# Substitutions in a minibinder against tyrosine recombinase XerC

The target was the tyrosine recombinase XerC from the Terrabacteria group.

Target sequence: MNGIEYPEEKIVSMERKSIDNIDIAKIKREIEKMNRKLNGDWKKGGKMRVAVIYSLIYSGLRVSELVNLNRDDLDVRERTGTIQVRGKGNKERTVPAPKELRRKLMEYLSERTDDNPALFVSNRGQRISVRNVQDILSRLNDRCGFKKGTVHPHVLRHSFLY

Starting binder sequence: MALELAEQAEEALRAGDYDRAARLANEGWPIAKDPDSPDRNRVAIRLGALAYKLEDIYLERGVSEEAIRELMPKFAPDWEDDQ

The predicted pose of the binder on its target:
Amino acid sequence: MNGIEYPEEKIVSMERKSIDNIDIAKIKREIEKMNRKLNGDWKKGGKMRVAVIYSLIYSGLRVSELVNLNRDDLDVRERTGTIQVRGKGNKERTVPAPKELRRKLMEYLSERTDDNPALFVSNRGQRISVRNVQDILSRLNDRCGFKKGTVHPHVLRHSFLY
Amino acid sequence: MALELAEQAEEALRAGDYDRAARLANEGWPIAKDPDSPDRNRVAIRLGALAYKLEDIYLERGVSEEAIRELMPKFAPDWEDDQ
Repeated sequence: MNGIEYPEEKIVSMERKSIDNIDIAKIKREIEKMNRKLNGDWKKGGKMRVAVIYSLIYSGLRVSELVNLNRDDLDVRERTGTIQVRGKGNKERTVPAPKELRRKLMEYLSERTDDNPALFVSNRGQRISVRNVQDILSRLNDRCGFKKGTVHPHVLRHSFLY
Repeated sequence: MALELAEQAEEALRAGDYDRAARLANEGWPIAKDPDSPDRNRVAIRLGALAYKLEDIYLERGVSEEAIRELMPKFAPDWEDDQ
């Protein structure tokens, strides 16, 4: 019997420790900064990328759930908002969309002119992919000066709770 | 009808007529949220985005949150909400 049964547990423990120390305020500042031009105007697709990151932070979604969201899954009301999420095993759940998330989603969606039902579309007008989201996270990680892998989807989900 | 109000509100915002934009957004919101209206969510999203932009403009100009809530009551958060 070897003592290697904890490598996966050790990896998970390290990820949880990283989550406890992550600076969400820095992440929000950097995702907005990297998606704006020097004159303050938005880069093409910039509002989409900000809304994606805010969705991961504030709704606790898995990337697979996020890319499958449709516009009609978001329901905005006077004081609240919700997102209908289709999860693993065909289970559905309704999660709150807090004001900060609703603001970014609405700012993004209000400029959409296409008829694609997807909540998030690429610059080509197609539903974004898991790879697209991973690329956004990788670039965000680099801009924040974090160790590679620090800004990961489940890291962001855990930080929402705190 | 709600779409026309949203277009007018957006035009008023571009023209710098913020109070008119706010009035039009408040008029349009309940029409857009009619549960039987097709495309209701899309129009409501446009009005909501406009209301958030107006909130920023009013705050930058020194208008209190209380006054903003009175200008746009349909978009204000619940007064009993925790900070």

The structures and binding effects described here, however plausible, were computed rather than measured.

## D78Y

Binder Asp78, in a loop, rested against target Arg79. The D78Y mutant's predicted affinity for the target increased.

Tyr78 kept that contact and also packed against target Arg102, hydrogen-bonding to it through both backbone and side chain. Elsewhere, binder Asn41 and Ile45 gained contacts with target Val76, while binder Trp29 lost its packing. Tyrosine probably suited the site because its ring can lie along an arginine while its hydroxyl accepts a hydrogen bond. This mutant became the incumbent, the best design so far and the basis for the next substitution.

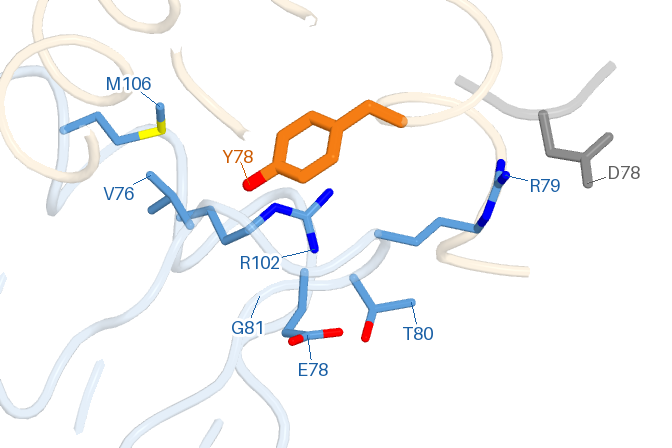
D78Y, with the old binder overlaid on the new pose, the old side chain gray, the new one orange, and target residues including Arg79 and Arg102 blue. In every panel, a dashed line is a polar contact in that particular model; the text goes by what most predictions agree on, which may be fewer bonds.

## P77A

The neighboring binder loop residue, Pro77, only grazed target Arg79. Given P77A, the mutant was expected to fall short of the incumbent in binding the target.

Ala77 made no lasting contact, and binder Tyr78 lost its packing on target Arg79, although binder Asp82 reached target Thr80. The rigid proline may have helped position the loop in this design, and it was retained.

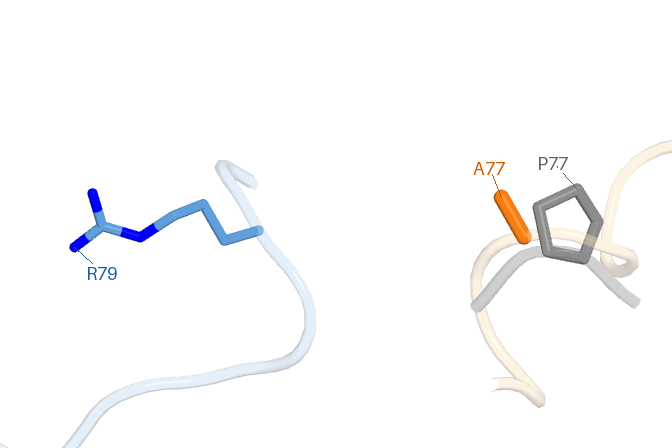
P77A beside target Arg79.

## D56H

Asp56, in the binder's third helix, formed a salt bridge with target Arg103 and lay near the like charge of target Glu107. With D56H in place, the binder appeared in the model to underperform the incumbent.

His56 had no stable partner, and binder Tyr78 slipped off target Arg79. A largely neutral histidine would ease any repulsion, but losing the salt bridge apparently cost more. Asp56 stayed.

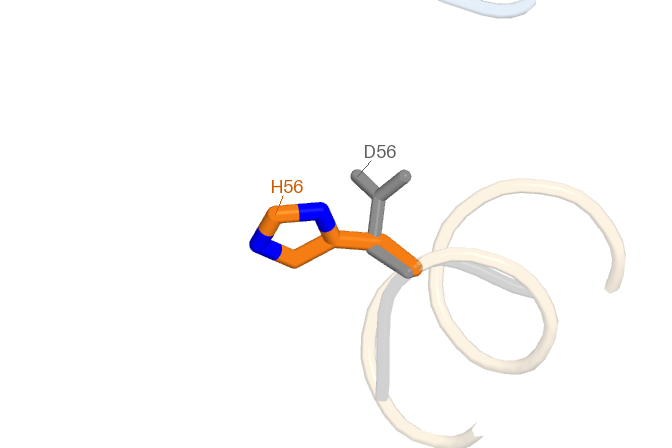
D56H, with the old binder overlaid on the new pose and no target residue near enough to draw.

## K33D

Lys33, in the binder's second helix, lay against target Arg77. With the incumbent as the baseline, K33D lowered predicted affinity for the target.

Asp33 only brushed the arginine and formed no salt bridge, despite its opposite charge. The long lysine side chain probably supplied a packing surface that aspartate was too short to offer, and the substitution was dropped.

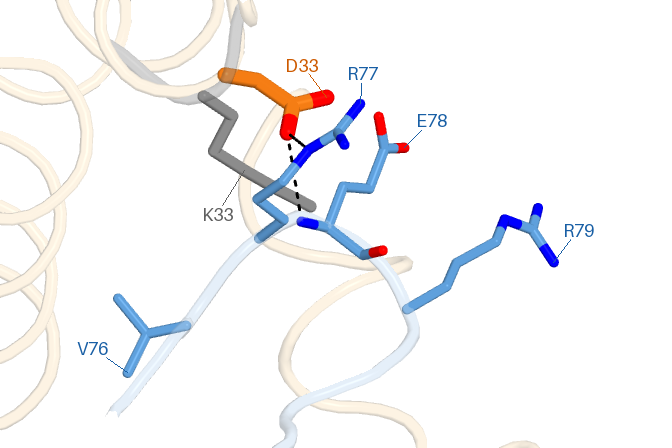
K33D with target Val76, Arg77, Glu78 and Arg79.

## D56E

Binder Asp56, paired with target Arg103 and close to target Glu107, was next lengthened by one methylene group. The D56E mutant's computed affinity for the target decreased.

Glu56 kept the charge but lost the salt bridge. New packing around target Leu74 to Val76 came with the loss of binder Tyr78's contact with target Arg79. Together with D56H, this suggested that the position needed aspartate's geometry as well as its charge. The incumbent stood.

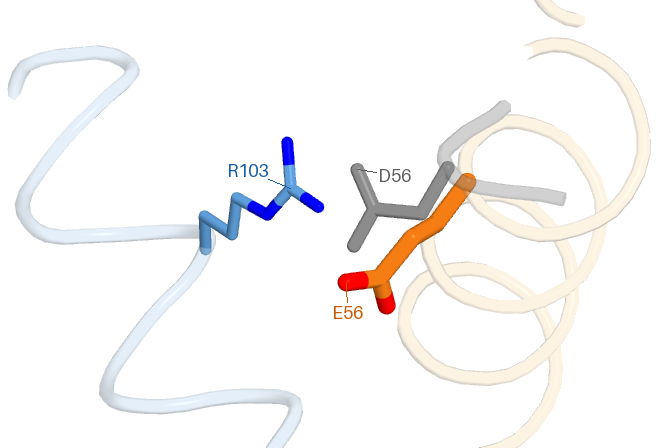
D56E beside target Arg103.

## R40G

Arg40, in the binder's third helix, made only glancing contact with target Arg77. Given R40G, the mutant was expected to surpass the incumbent in binding the target.

Gly40 was just as peripheral, and the only added contact was binder Asn41 packing against target Asp75. The contacts explained little, though removing a positive charge near a target arginine may have helped. R40G was carried forward.

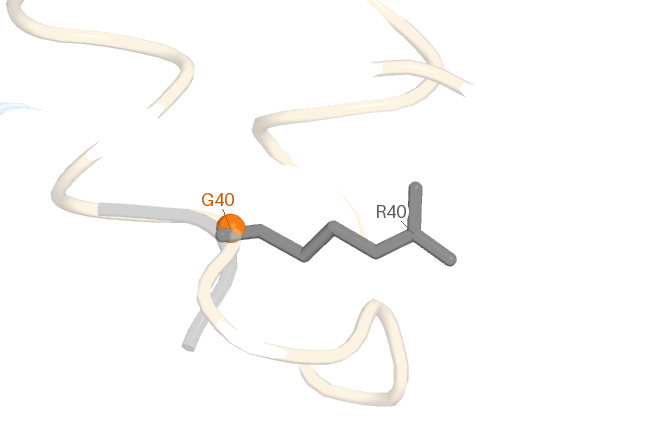
R40G, with no target residue close enough to show.

## P77A with Gly40 present

In the new incumbent, the backbone of binder Pro77 hydrogen-bonded to target Arg79. With P77A in place, the binder appeared to match the incumbent in predicted affinity.

Ala77 again had no steady partner, but binder Tyr78 gained a hydrogen bond to the backbone of target Val76, possibly offsetting the loss. The cost of a substitution could thus depend on the rest of the design. With nothing gained overall, Pro77 remained.

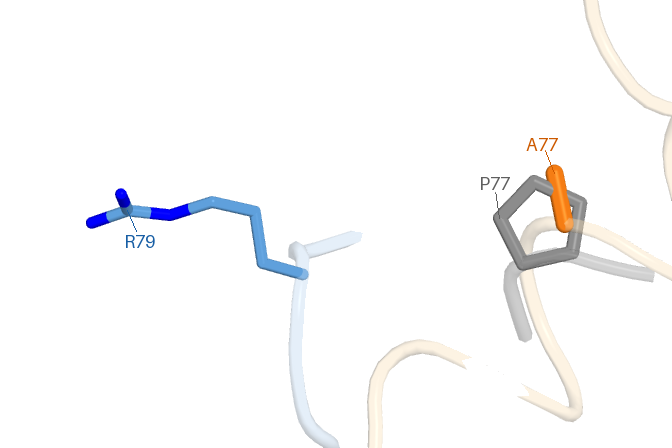
P77A in the Gly40 binder, beside target Arg79.

## Y52H

Tyr52, in the binder's third helix, packed against target Arg103 and Met106. Relative to the incumbent, Y52H lowered modelled affinity for the target.

His52 still met the arginine but no longer the methionine. Its smaller, more polar ring was probably a poorer cover for that nonpolar side chain, and tyrosine was kept.

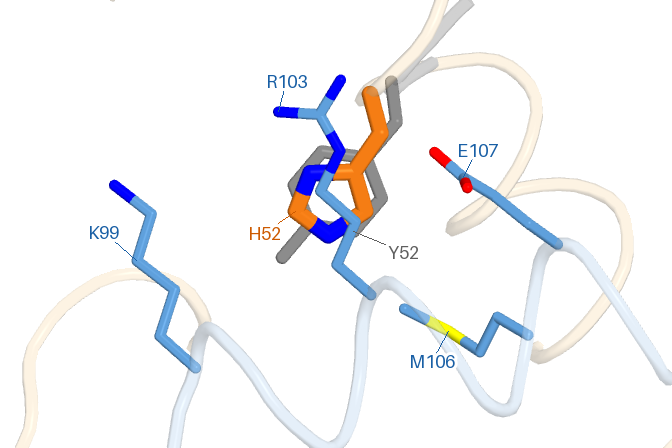
Y52H with target Lys99, Arg103, Met106 and Glu107.

## W29I

Trp29, in the binder's second helix, by now only skimmed target Val76. The W29I mutant's predicted affinity for the target rose.

Ile29 itself made no persistent contact. However, binder Ile45 reached target Leu74, and binder Tyr52 hydrogen-bonded to target Arg102. Binder Tyr78 traded its packing and side-chain bond with that arginine for a hydrogen bond to the backbone of target Val76. Removing a bulky, little-used ring may have let the interface resettle. W29I joined the incumbent.

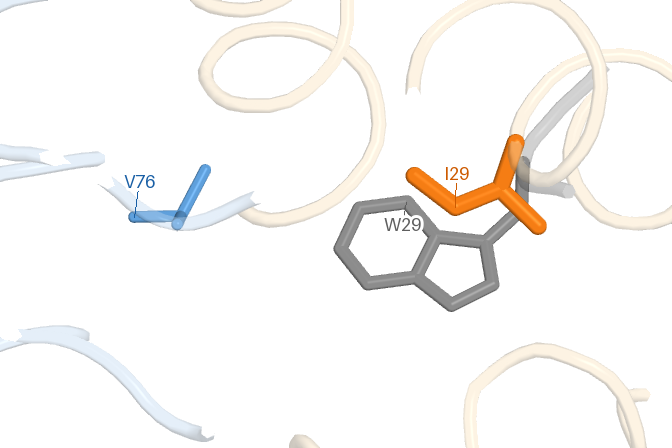
W29I near target Val76.

## A32L

Binder Ala32, also in the second helix, had marginal contact with target Arg77. Given A32L, the mutant was expected to fall far short of the incumbent in binding the target.

Leu32 added no contact, and three were lost: binder Lys33 with target Arg77, binder Ile45 with target Leu74, and the hydrogen bond from binder Tyr52 to target Arg102. Such scattered losses suggested that leucine lacked room and shifted the helices. It was discarded.

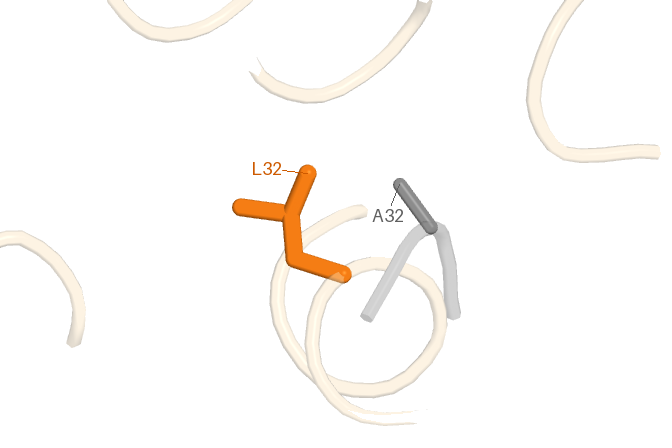
A32L, with no target residue within drawing range.

## N41H

Asn41, in the binder's third helix, hydrogen-bonded to the target backbone at Leu74 and Val76 and leaned on target Arg77. With N41H in place, the binder was predicted to outbind the incumbent.

His41 bonded to the backbone of target Arg71 and Leu74 and packed against target Arg71, Asp72 and Val76. Binder Arg42 gained a salt bridge with target Asp115 and a hydrogen bond to the backbone of target Asp114, while binder Ala44 met target Val76. Two packing contacts elsewhere were lost. The imidazole probably helped by combining hydrogen bonding with a broader packing face, and this mutant became the incumbent.

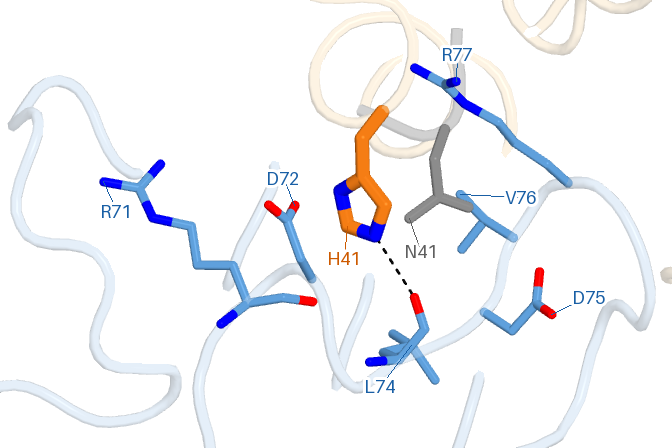
N41H among target residues including Arg71, Asp72, Leu74 and Val76.

## I45F

Ile45, one turn further along the binder helix, nestled among target Val76, Met106, Leu109 and Ser110. With the incumbent as the baseline, I45F reduced computed affinity for the target.

Phe45 touched target Arg71, Leu74, Val76 and Leu109, leaving the methionine and serine, and binder His41 lost both hydrogen bonds to the target backbone. The larger ring seemed to crowd its neighbor, so hydrophobicity alone was probably not enough. Ile45 was retained.

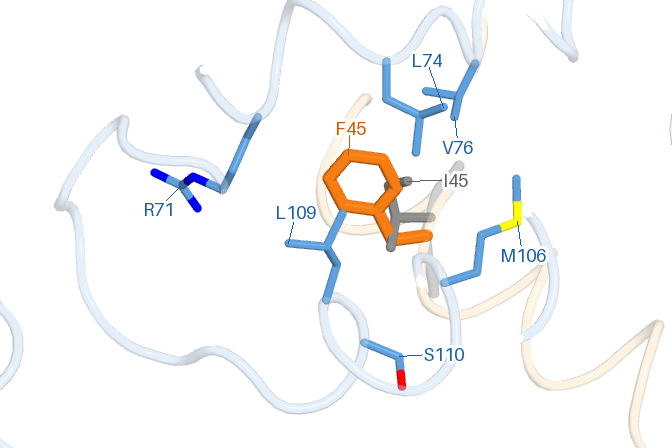
I45F with target Arg71, Leu74, Val76, Met106, Leu109 and Ser110.

## A32S

Binder Ala32, still at the fringe of target Arg77, was changed to serine. The A32S mutant's predicted affinity for the target was maintained.

Ser32 stayed marginal. Binder Lys33 gained a hydrogen bond to target Thr80, while binder Tyr78 lost one to the backbone of target Val76. Set beside A32L, this implied that small size mattered more here than polarity. The incumbent was unchanged.

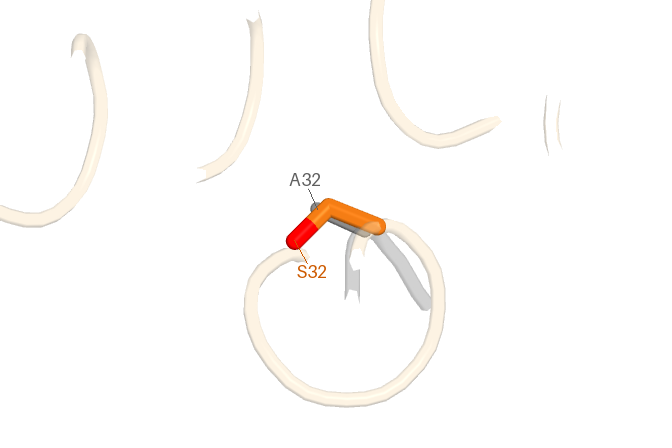
A32S, with no target residue near enough to appear.

## Y52Q

Binder Tyr52 now lay against target Lys99, Arg102, Arg103 and Met106, and hydrogen-bonded to Arg102. Given Y52Q, the mutant was expected to bind the target far more weakly than the incumbent.

No reliable bound arrangement emerged, so the new contacts could not be assessed. As with histidine, a polar group apparently could not stand in for tyrosine's broad aromatic surface. Tyr52 stayed.

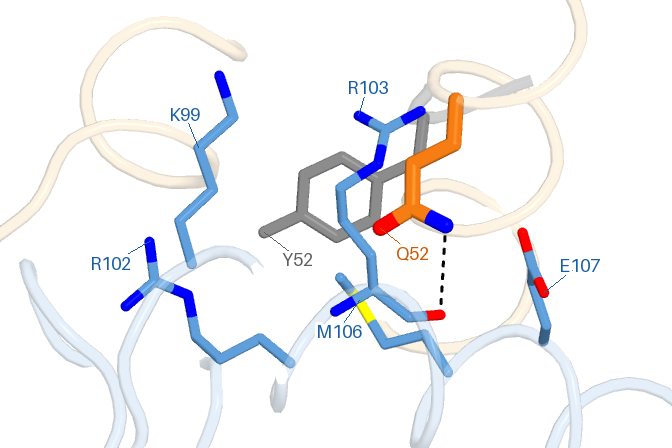
Y52Q with target Lys99, Arg102, Arg103, Met106 and Glu107.

## K74D

Binder loop residue Lys74 had formed a salt bridge with target Glu78 in the starting design, but had no regular partner in the incumbent. With K74D in place, the binder appeared to equal the incumbent in modelled affinity.

Asp74 was likewise unengaged, which probably explained why charge reversal was tolerated. The substitution was not adopted.

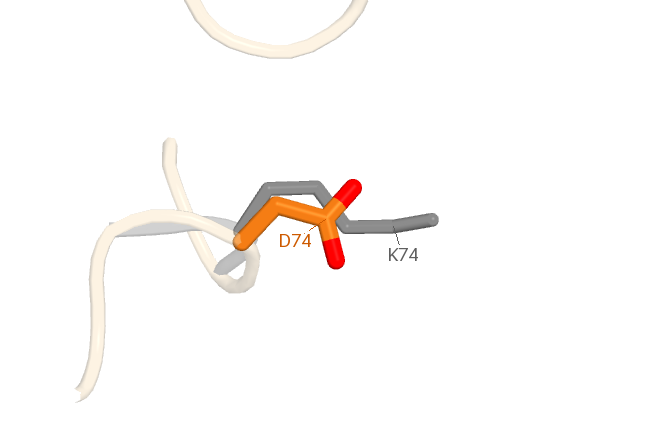
K74D, with no target residue close enough to draw.

## W79Y

Binder Trp79, in the loop, lightly touched target Lys99 and Arg102. Compared with the incumbent, W79Y sharply lowered predicted affinity for the target.

Tyr79 made the same faint contacts, and the loop even gained packing. Farther away, binder His41 lost its packing on target Asp72 and Val76, and binder Ala44 also left that valine. The local contacts did not explain so large a drop, though tryptophan may have supported the binder's own structure. Trp79 was kept.

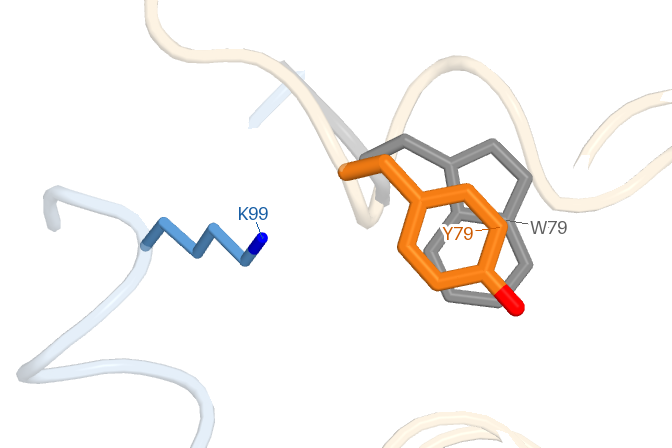
W79Y beside target Lys99.

## The design with W29I, R40G, N41H and D78Y

The best design carried these four substitutions. It was predicted to bind far better than the starting design, with a confidently modelled interface.

Final binder sequence: MALELAEQAEEALRAGDYDRAARLANEGIPIAKDPDSPDGHRVAIRLGALAYKLEDIYLERGVSEEAIRELMPKFAPYWEDDQ

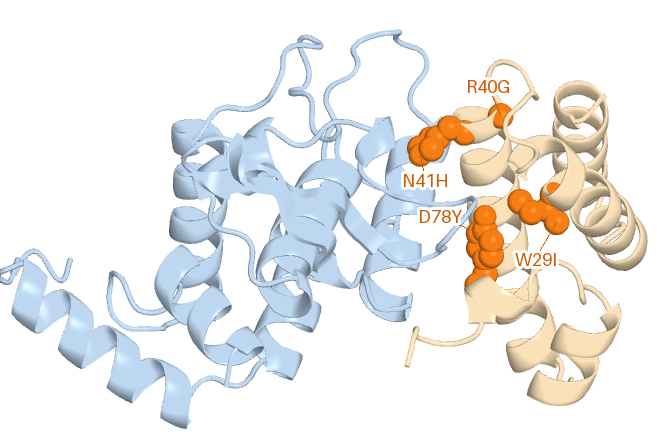
The final complex, with the target pale blue, the binder pale orange and the substituted side chains as orange spheres.

The predictions favored a binder whose third helix carried most of the interface. Histidine at 41 bonded to the target backbone, Arg42 paired with target Asp115, and isoleucine at 45 fitted the patch around target Val76, Met106 and Leu109. Further along, tyrosine at 52 covered target Met106 and nearby basic side chains, while binder Glu55 and the short Asp56 supplied acidic partners for target Lys99 and Arg103. Outside this helix, the predictions favored a long side chain such as lysine at 33, tyrosine at 78 and tryptophan at 79, with proline the safer choice at 77.

Smaller residues were preferred at the peripheral binder positions 29 and 40, and either charge was tolerated at 74. The predictions disfavored added bulk at 32 or 45, aspartate at 33, smaller polar residues at 52, histidine or glutamate at 56, and tyrosine at 79.